Designing a minibinder against a Streptomyces TIGR02391 family protein

The target was a TIGR02391 family protein from Streptomyces, possibly a single domain of it: MAAARTVNRRLQQKLGRHDIGETDLCMQAFDMKDPAAGKPRLRFDGDRNTPTWRARQEGAKYLAAGAFLALRNVAAHEDEVTWTEQEALEHLATLSVLARRIEQCAVERAT

The site lay on its helices, with nonpolar residues such as Val7, Leu89, Leu92 and Leu95, the polar Ser96, and charged residues including Arg5, Arg9, Arg10, Glu85 and Glu103.

The 87-residue binder began as: DLSLLKRLFEPYKYVFRFVLEDAEESSESSSFSSDSEESEEAEALLDFIIRIMYRVFKRLNGEDGDEDESISYEEFKAFFFRLAKEQ

Co-folded model of the target and the binder:
């Protein structure tokens, strides 16, 4: 739970957006549309005209949105789920993959 | 030993760095942030991660109740932070 919140705060800080977060923010950040005022984008390096780059970009979008939905919504429904150490490590690794994707991207701004 | 620590750290280094950065940022600007709840949360998360990693490290080393031969929690924590800062 707290790890997902930390990743969200780092994402918000990287984009300079504190008006939205988590699922909504990552859906906009990785969106294929060009940036607009107040809507900066995260962009992987490489040739944006290739199917490989497009798959990488959209894959990151859905990975991020799914992680926030799954980890936050399940916790809200459950009364203190007791995760095994293995399950905790699996969730941390998932969030670390997301964090790496965020670090790999450059911020693209309209202005 | 050191090789094992690096292998244990590598899959989690990116989320650990985010948590560490969050904790450091809260400390630097704590008086002008609306409150310090973020700093406490970041430190609690770091402790939680390190405790889990410590338990896994001890299991992988095969140590059976002999504290005299095992690395202490505080020593493990210091090595873990050092590895995080190497990057």
């Amino acid at each position: 739970m707290a790890a997902a919140r930390t990743v969200n705060r780092r994402l918000q800080q990287k984009l300079g957006r504190h008006d939205i977060g988590e699922t909504d923010l990552c859906m906009q950040a990785f969106d294929m549309k060009d940036p607009a005022a107040g809507k900066p984008r995260l962009r992987f390096d490489g040739d944006r005209n290739t199917p490989t780059w497009r798959a990488r970009q959209e894959g990151a979008k859905y990975l991020a949105a799914g992680a926030f939905l799954a980890l936050r919504n399940v916790a809200a429904h459950e009364d203190e789920v007791t995760w095994t150490e293995q399950e905790a490590l699996e969730h941390l690794a998932t969030l670390s993959v997301l964090a790496r994707r965020i670090e790999q991207c450059a911020v693209e701004r309209a202005t | 030993d050191l090789s094992l620590l690096k292998r244990l750290f590598e899959p989690y280094k990116y989320v650990f760095r985010f948590v560490l950065e969050d904790a450091e940022e809260s400390s630097e600007s704590s008086s002008f942030s609306s409150d310090s709840e973020e700093s406490e949360e970041a430190e609690a998360l770091l402790d939680f991660i390190i405790r889990i990693m410590y338990r896994v490290f001890k299991r992988l080393n095969g140590e059976d109740g002999d504290e005299d031969e095992s690395i202490s929690y505080e020593e493990f924590k210091a090595f873990f932070f050092r590895l995080a800062k190497e990057q």

All structures and binding effects here are a model's presumably sensible guesses, and none was measured. Each candidate was made from, and compared with, the best design so far, called the working design. At first that was the starting sequence, which could not be placed reliably on the target.

Phe18→His in binder helix 2, with Val56→Phe in helix 3, was predicted to be detrimental to binding. One ring became more polar and a small side chain became bulky, but there was no trustworthy complex to explain the result.

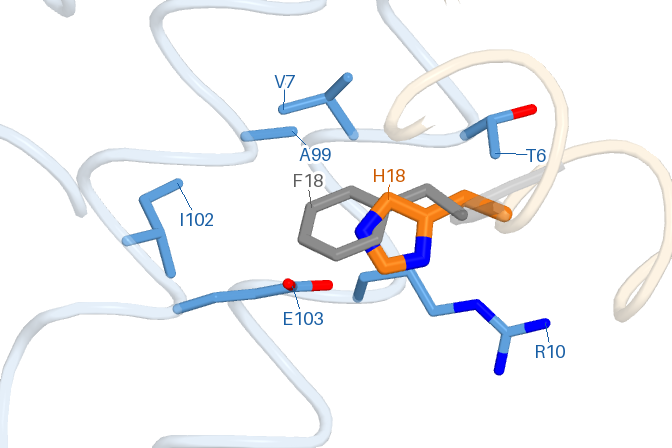
Phe18→His, with the old side chain gray, the new one orange and target residues, including Val7, Arg10 and Ile102, blue. Here and below, any dashes link polar atoms that lie close in one sampled model; the discussion ignores those that don't recur across predictions.

Binding was evaluated for Pro11→His and Val15→Met, which hurt it in the prediction. The pair removed a rigid proline from a binder loop and lengthened a helix 2 side chain. The binding mode stayed unresolved, as did the cause.

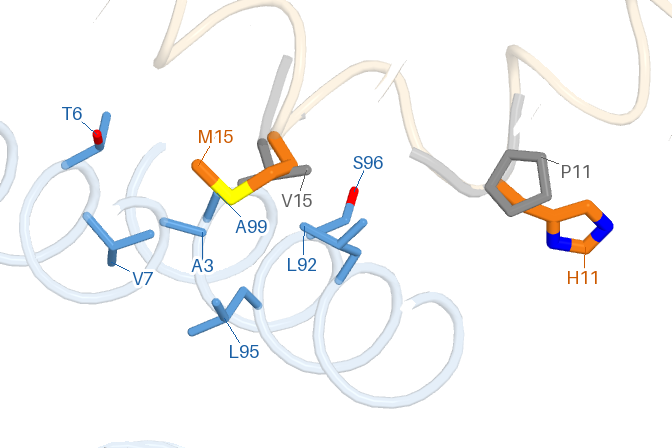
Pro11→His and Val15→Met near target Leu92, Leu95 and Ser96.

As I read the prediction, Ile52→Met with Arg55→Tyr was a loss for binding. Helix 3 gave up a branched side chain and a positive charge, with no dependable contacts to interpret.

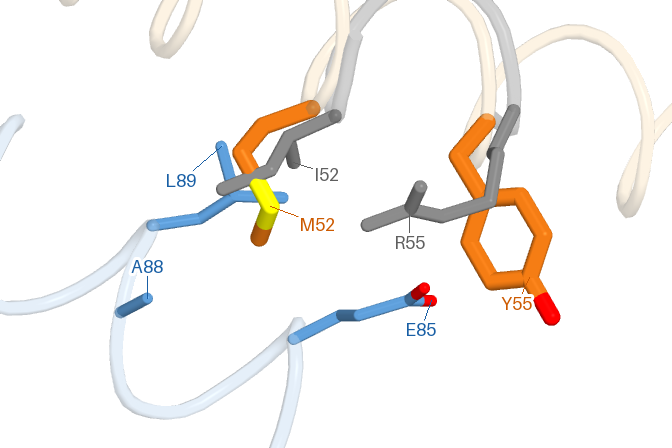
Ile52→Met and Arg55→Tyr near target Glu85, Ala88 and Leu89.

Tyr14→Phe with Phe18→Ser was expected to weaken binding. Helix 2 lost a hydroxyl at one position and a ring at the other, but the binder's placement was too uncertain to say which mattered.

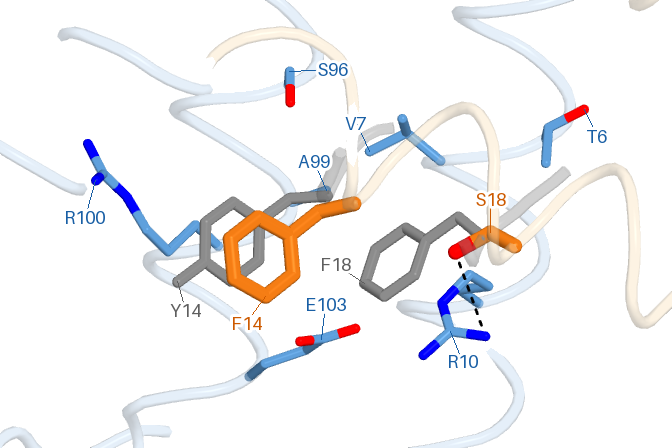
Tyr14→Phe and Phe18→Ser near target Arg10, Ala99 and Arg100.

When evaluated, Pro11→Asn with Val15→Phe hurt computed binding. A polar loop residue and a larger ring on helix 2 yielded no credible complex, so the reason was unclear.

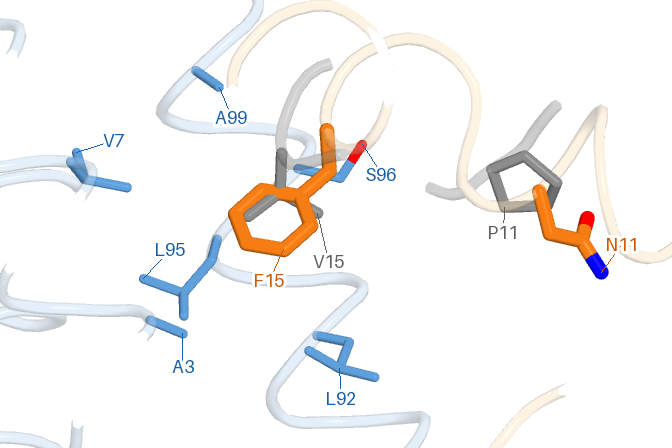
Pro11→Asn and Val15→Phe near target Leu92, Leu95 and Ser96.

To my eye, Val15→Leu with Glu25→Arg was a non-event for predicted binding, although helix 2 now had definable contacts. Leu15 rested against target Ala3, Leu92, Leu95 and Ser96, with a backbone hydrogen bond to that serine. Arg25 hydrogen-bonded to target Gln13 but sat near target Arg10, where repulsion may have offset any benefit. The starting sequence remained the working design.

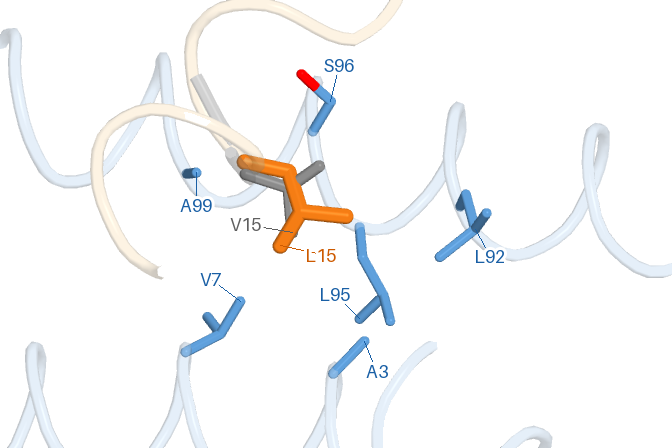
Val15→Leu near target Ala3, Leu92, Leu95 and Ser96.

Leu45→Thr with Val56→Ala was predicted to benefit binding, and both were carried forward. Helix 3 now had a defined position, with Thr45 against target Ala2 and Ala3, and Ala56 just grazing target Leu89. Smaller side chains may have let the helix settle, though neither replacement was tested alone.

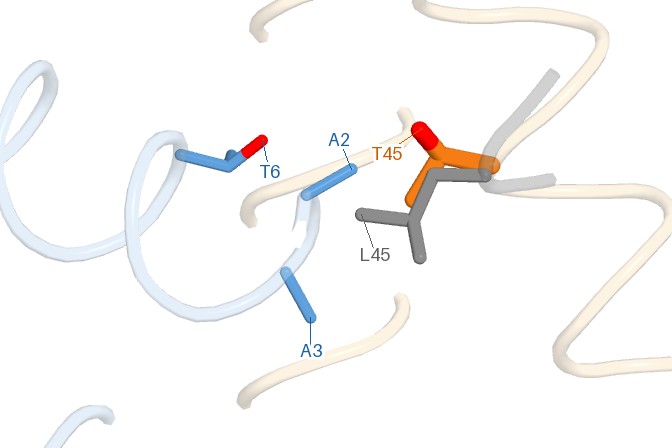
Leu45→Thr near target Ala2, Ala3 and Thr6.

Binding was computed for Tyr12→Ser, which hurt it badly. This loop tyrosine had lain across target Leu89, Leu92 and Ala93, and without it the binder lost its defined placement. Serine was probably too small to cover that nonpolar patch.

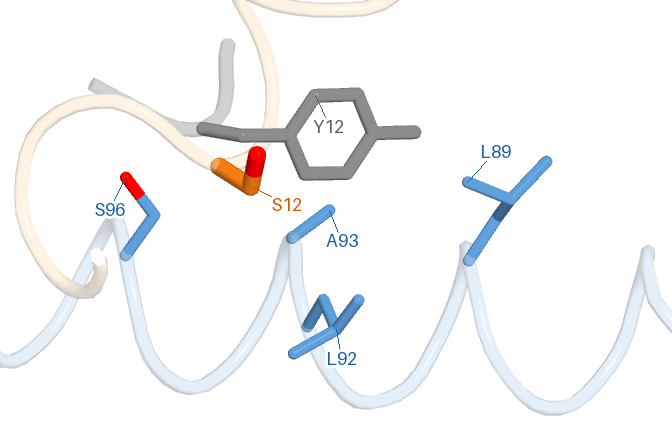
Tyr12→Ser near target Leu89, Leu92 and Ala93.

I saw Tyr12→Ser with Phe18→Trp as a large predicted loss. Binder Phe18 had nestled among target Val7, Arg10, Ala99 and Ile102. A larger ring there did not make up for the missing tyrosine, and the complex was again uncertain.

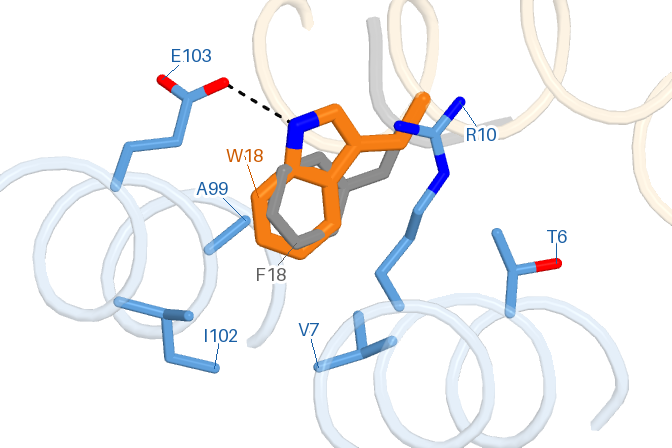
Phe18→Trp near target Val7, Arg10, Ala99 and Ile102.

Pro11→Met with Tyr12→Lys was expected to be strongly detrimental. The backbone of binder Pro11 had hydrogen-bonded to target Ser96, but now no reliable arrangement remained. Charged lysine was plausibly a poor substitute for a ring lying on leucines, though losing the proline may also have contributed.

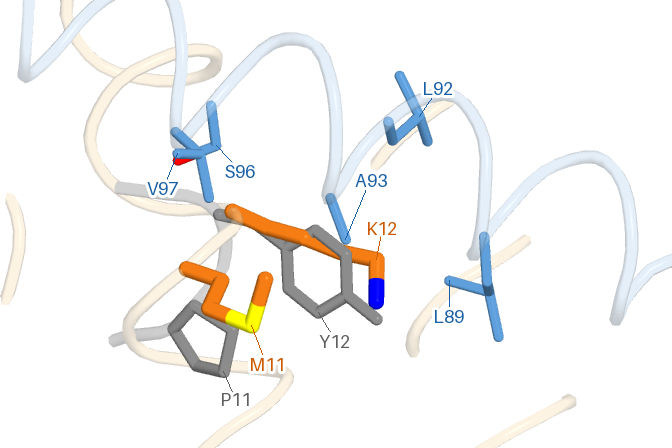
Pro11→Met and Tyr12→Lys near target Leu89, Leu92 and Ser96.

Evaluated alone, Tyr14→His hurt modelled binding. Binder Tyr14 had stretched along target Ser96, Ala99, Arg100 and Glu103, its backbone bonded to the serine. Histidine left the placement in doubt, perhaps because its smaller, more polar ring covered that surface less well.

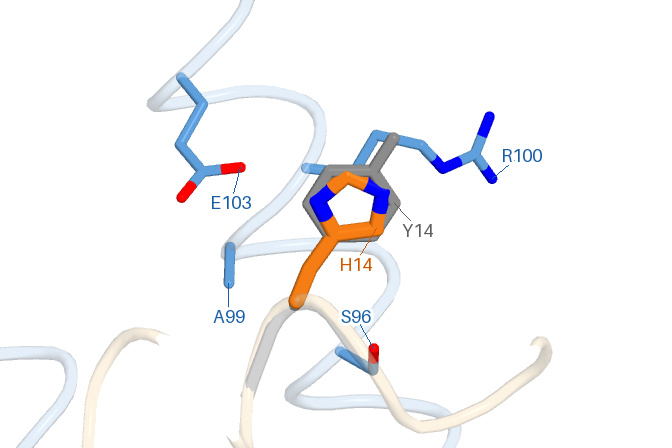
Tyr14→His near target Ser96, Ala99, Arg100 and Glu103.

By my reading, Val15→Leu with Phe18→Trp made little difference to predicted binding, and neither was kept. Both retained the old contacts, while Leu15 also reached target Leu92 and Trp18 hydrogen-bonded to target Glu103. Binder Tyr12 gained a bond to the backbone of target Leu89, but binder Tyr14 stopped leaning on target Ser96. Extra contacts did not guarantee a better design.

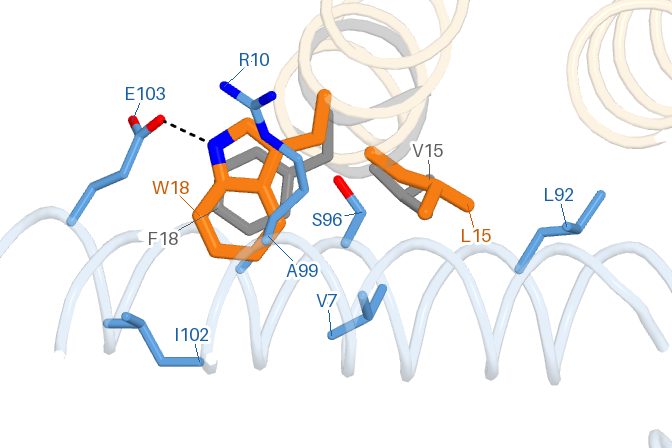
Val15→Leu and Phe18→Trp near target Leu92, Ser96 and Glu103.

Ile49→Val was predicted to be highly beneficial and joined the working design. Both side chains touched target Leu92 from helix 3, so that contact did not explain the gain. Elsewhere, binder Glu41 reached target Arg5, and binder Tyr14 left target Glu103. Trimming a methyl group may have let the helix sit more comfortably.

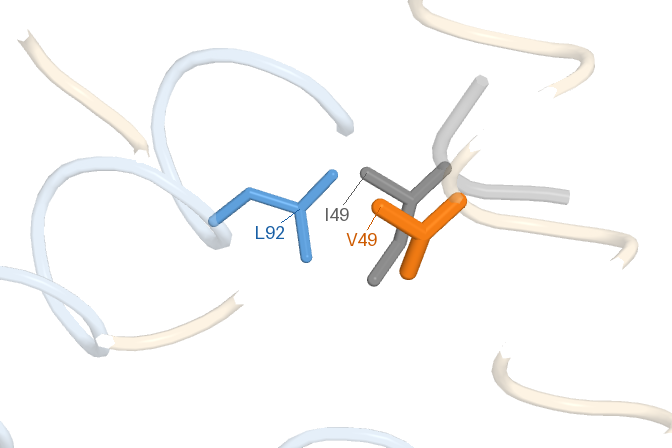
Ile49→Val beside target Leu92.

Binding was next computed for Phe18→Gln, which hurt it severely. The phenyl ring had contacted target Val7, Arg10, Ala99, Ile102 and Glu103, whereas glutamine kept only Arg10. Binder Tyr14 regained target Glu103, but binder Glu41 lost target Arg5. A flexible polar side chain apparently could not fill this partly nonpolar site.

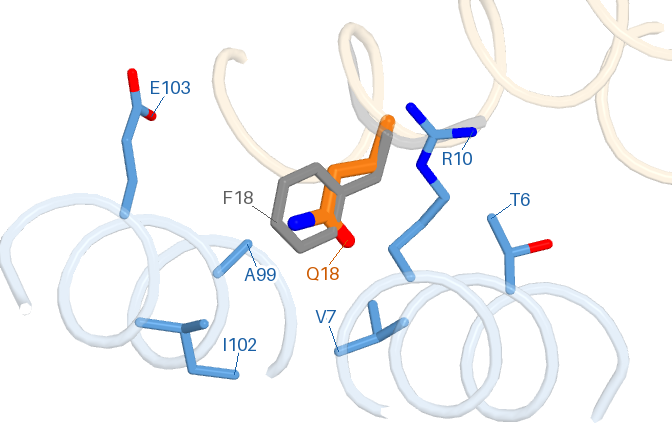
Phe18→Gln near target Val7, Arg10, Ala99 and Ile102.

The way I read it, Ile52→Tyr was a major loss for modelled binding. The isoleucine had fitted against target Glu85, Ala88 and Leu89, and with tyrosine no convincing complex emerged. The ring was probably too bulky for that face of helix 3.

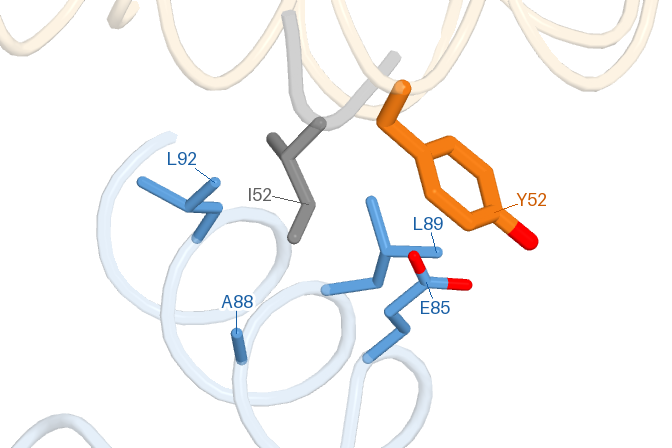
Ile52→Tyr near target Glu85, Ala88 and Leu89.

Val49→Ile with Ile52→Val was expected to be very detrimental. Binder position 49 still touched target Leu92, while Val52 kept target Ala88 and Leu89 but no longer reached Glu85. Since this candidate also undid the large gain at position 49, the shorter residue at 52 could not be blamed on its own.

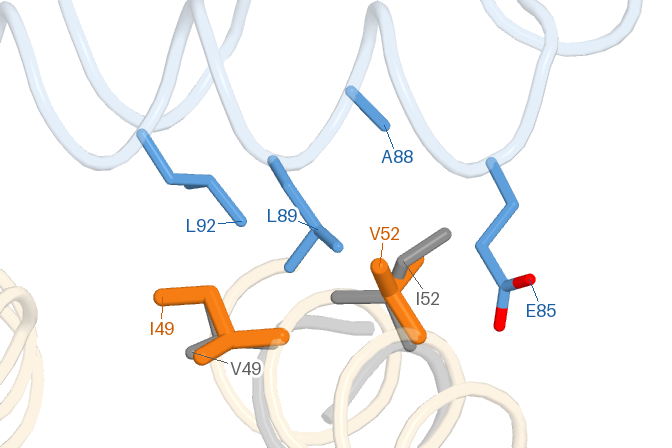
Val49→Ile and Ile52→Val near target Glu85, Leu89 and Leu92.

On evaluation, Leu5→Ala with Ala42→Lys helped predicted binding, and both were kept. Binder position 5, in helix 1, made no lasting target contact either way. Lys42 on helix 3 reached target Arg9, which alanine had not, and binder Tyr14 recovered target Glu103. Lysine beside arginine brought like charges together, however, so the contacts did not clearly explain the gain.

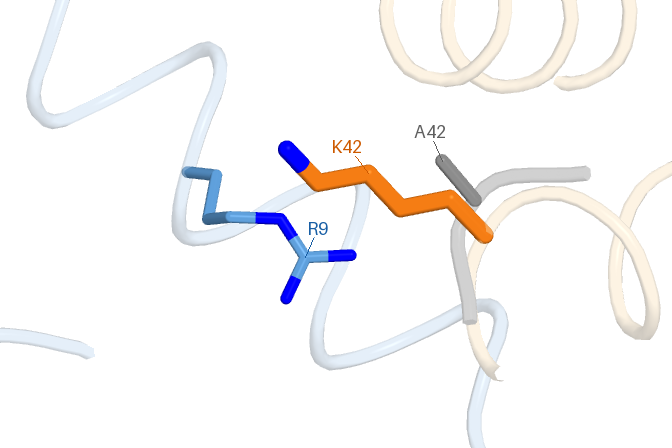
Ala42→Lys beside target Arg9.

I took Tyr12→Phe with Asp22→Phe as a heavy predicted loss. Binder Tyr12 gave up the hydroxyl that could bond to the backbone of target Leu89. Asp22 on helix 2 had touched target Thr6 and Arg10 and formed a salt bridge with Arg9, which phenylalanine could not make. Either change might explain why the binder no longer settled reliably.

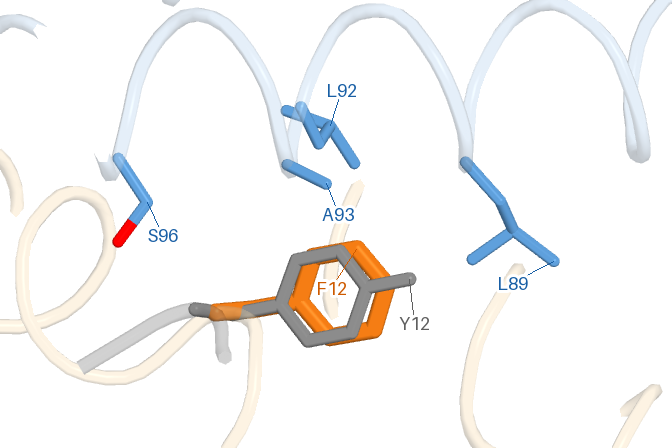
Tyr12→Phe near target Leu89, Leu92 and Ala93.

Tyr12→Ser with Phe18→Trp, repeated on the newer working design, was predicted to be strongly detrimental. Ser12 touched only target Leu92, losing Ala93 and both the packing and the hydrogen bond at Leu89. Binder Pro11 lost its bond to target Ser96, and binder Tyr14 traded target Ala99 and Glu103 for Ser96. Trp18 bonded to target Glu103 and binder Met53 reached target Leu89, without compensating. Given the earlier candidates, serine was the likelier cause.

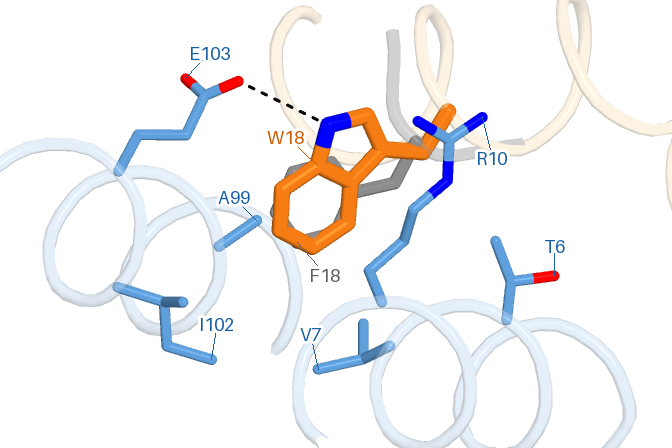
Phe18→Trp near target Arg10, Ile102 and Glu103.

The best design overall carried Leu5→Ala, Ala42→Lys, Leu45→Thr, Ile49→Val and Val56→Ala. It had a confidently modelled interface and was predicted to bind far better than the start: DLSLAKRLFEPYKYVFRFVLEDAEESSESSSFSSDSEESEEKEATLDFVIRIMYRAFKRLNGEDGDEDESISYEEFKAFFFRLAKEQ

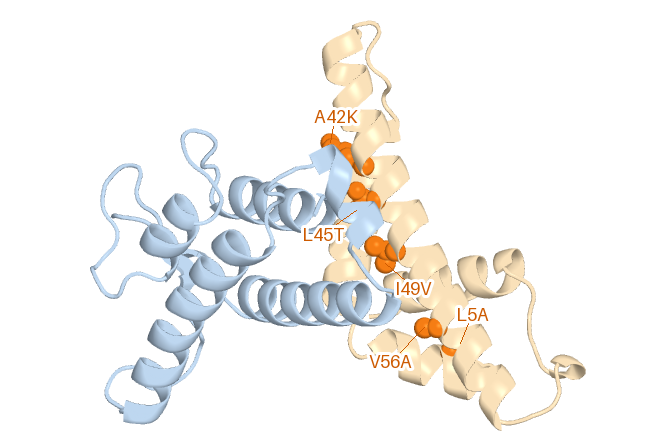
The final complex, with the target pale blue, the binder pale orange and side chains that differ from the start as orange spheres.

For this target, the predictions favored aromatic side chains on the binder's loop and helix 2. Tyr12 covered target Leu89, Leu92 and Ala93 and bonded to the target backbone, Tyr14 lay along target Ala99, Arg100 and Glu103, and Phe18 spanned target Val7 and Ile102. Binder Val15 supplied a nonpolar contact with target Leu95, while the backbones of binder residues 11, 14 and 15 bonded to target Ser96. Leucine at 15 with tryptophan at 18 was tolerated without benefit.

On helix 3 they favored modest side chains: most clearly valine at 49, then Thr45 and Ala56 as a pair, with isoleucine retained at 52. Salt bridges, none tested in isolation, joined binder Glu21 and Glu25 to target Arg10, binder Asp22 to target Arg9, binder Glu41 to target Arg5, and binder Arg59 to target Glu85. The predictions argued against serine or lysine at binder position 12, histidine at 14, polar substitutes for the ring at 18, and extra bulk at 49 or 52.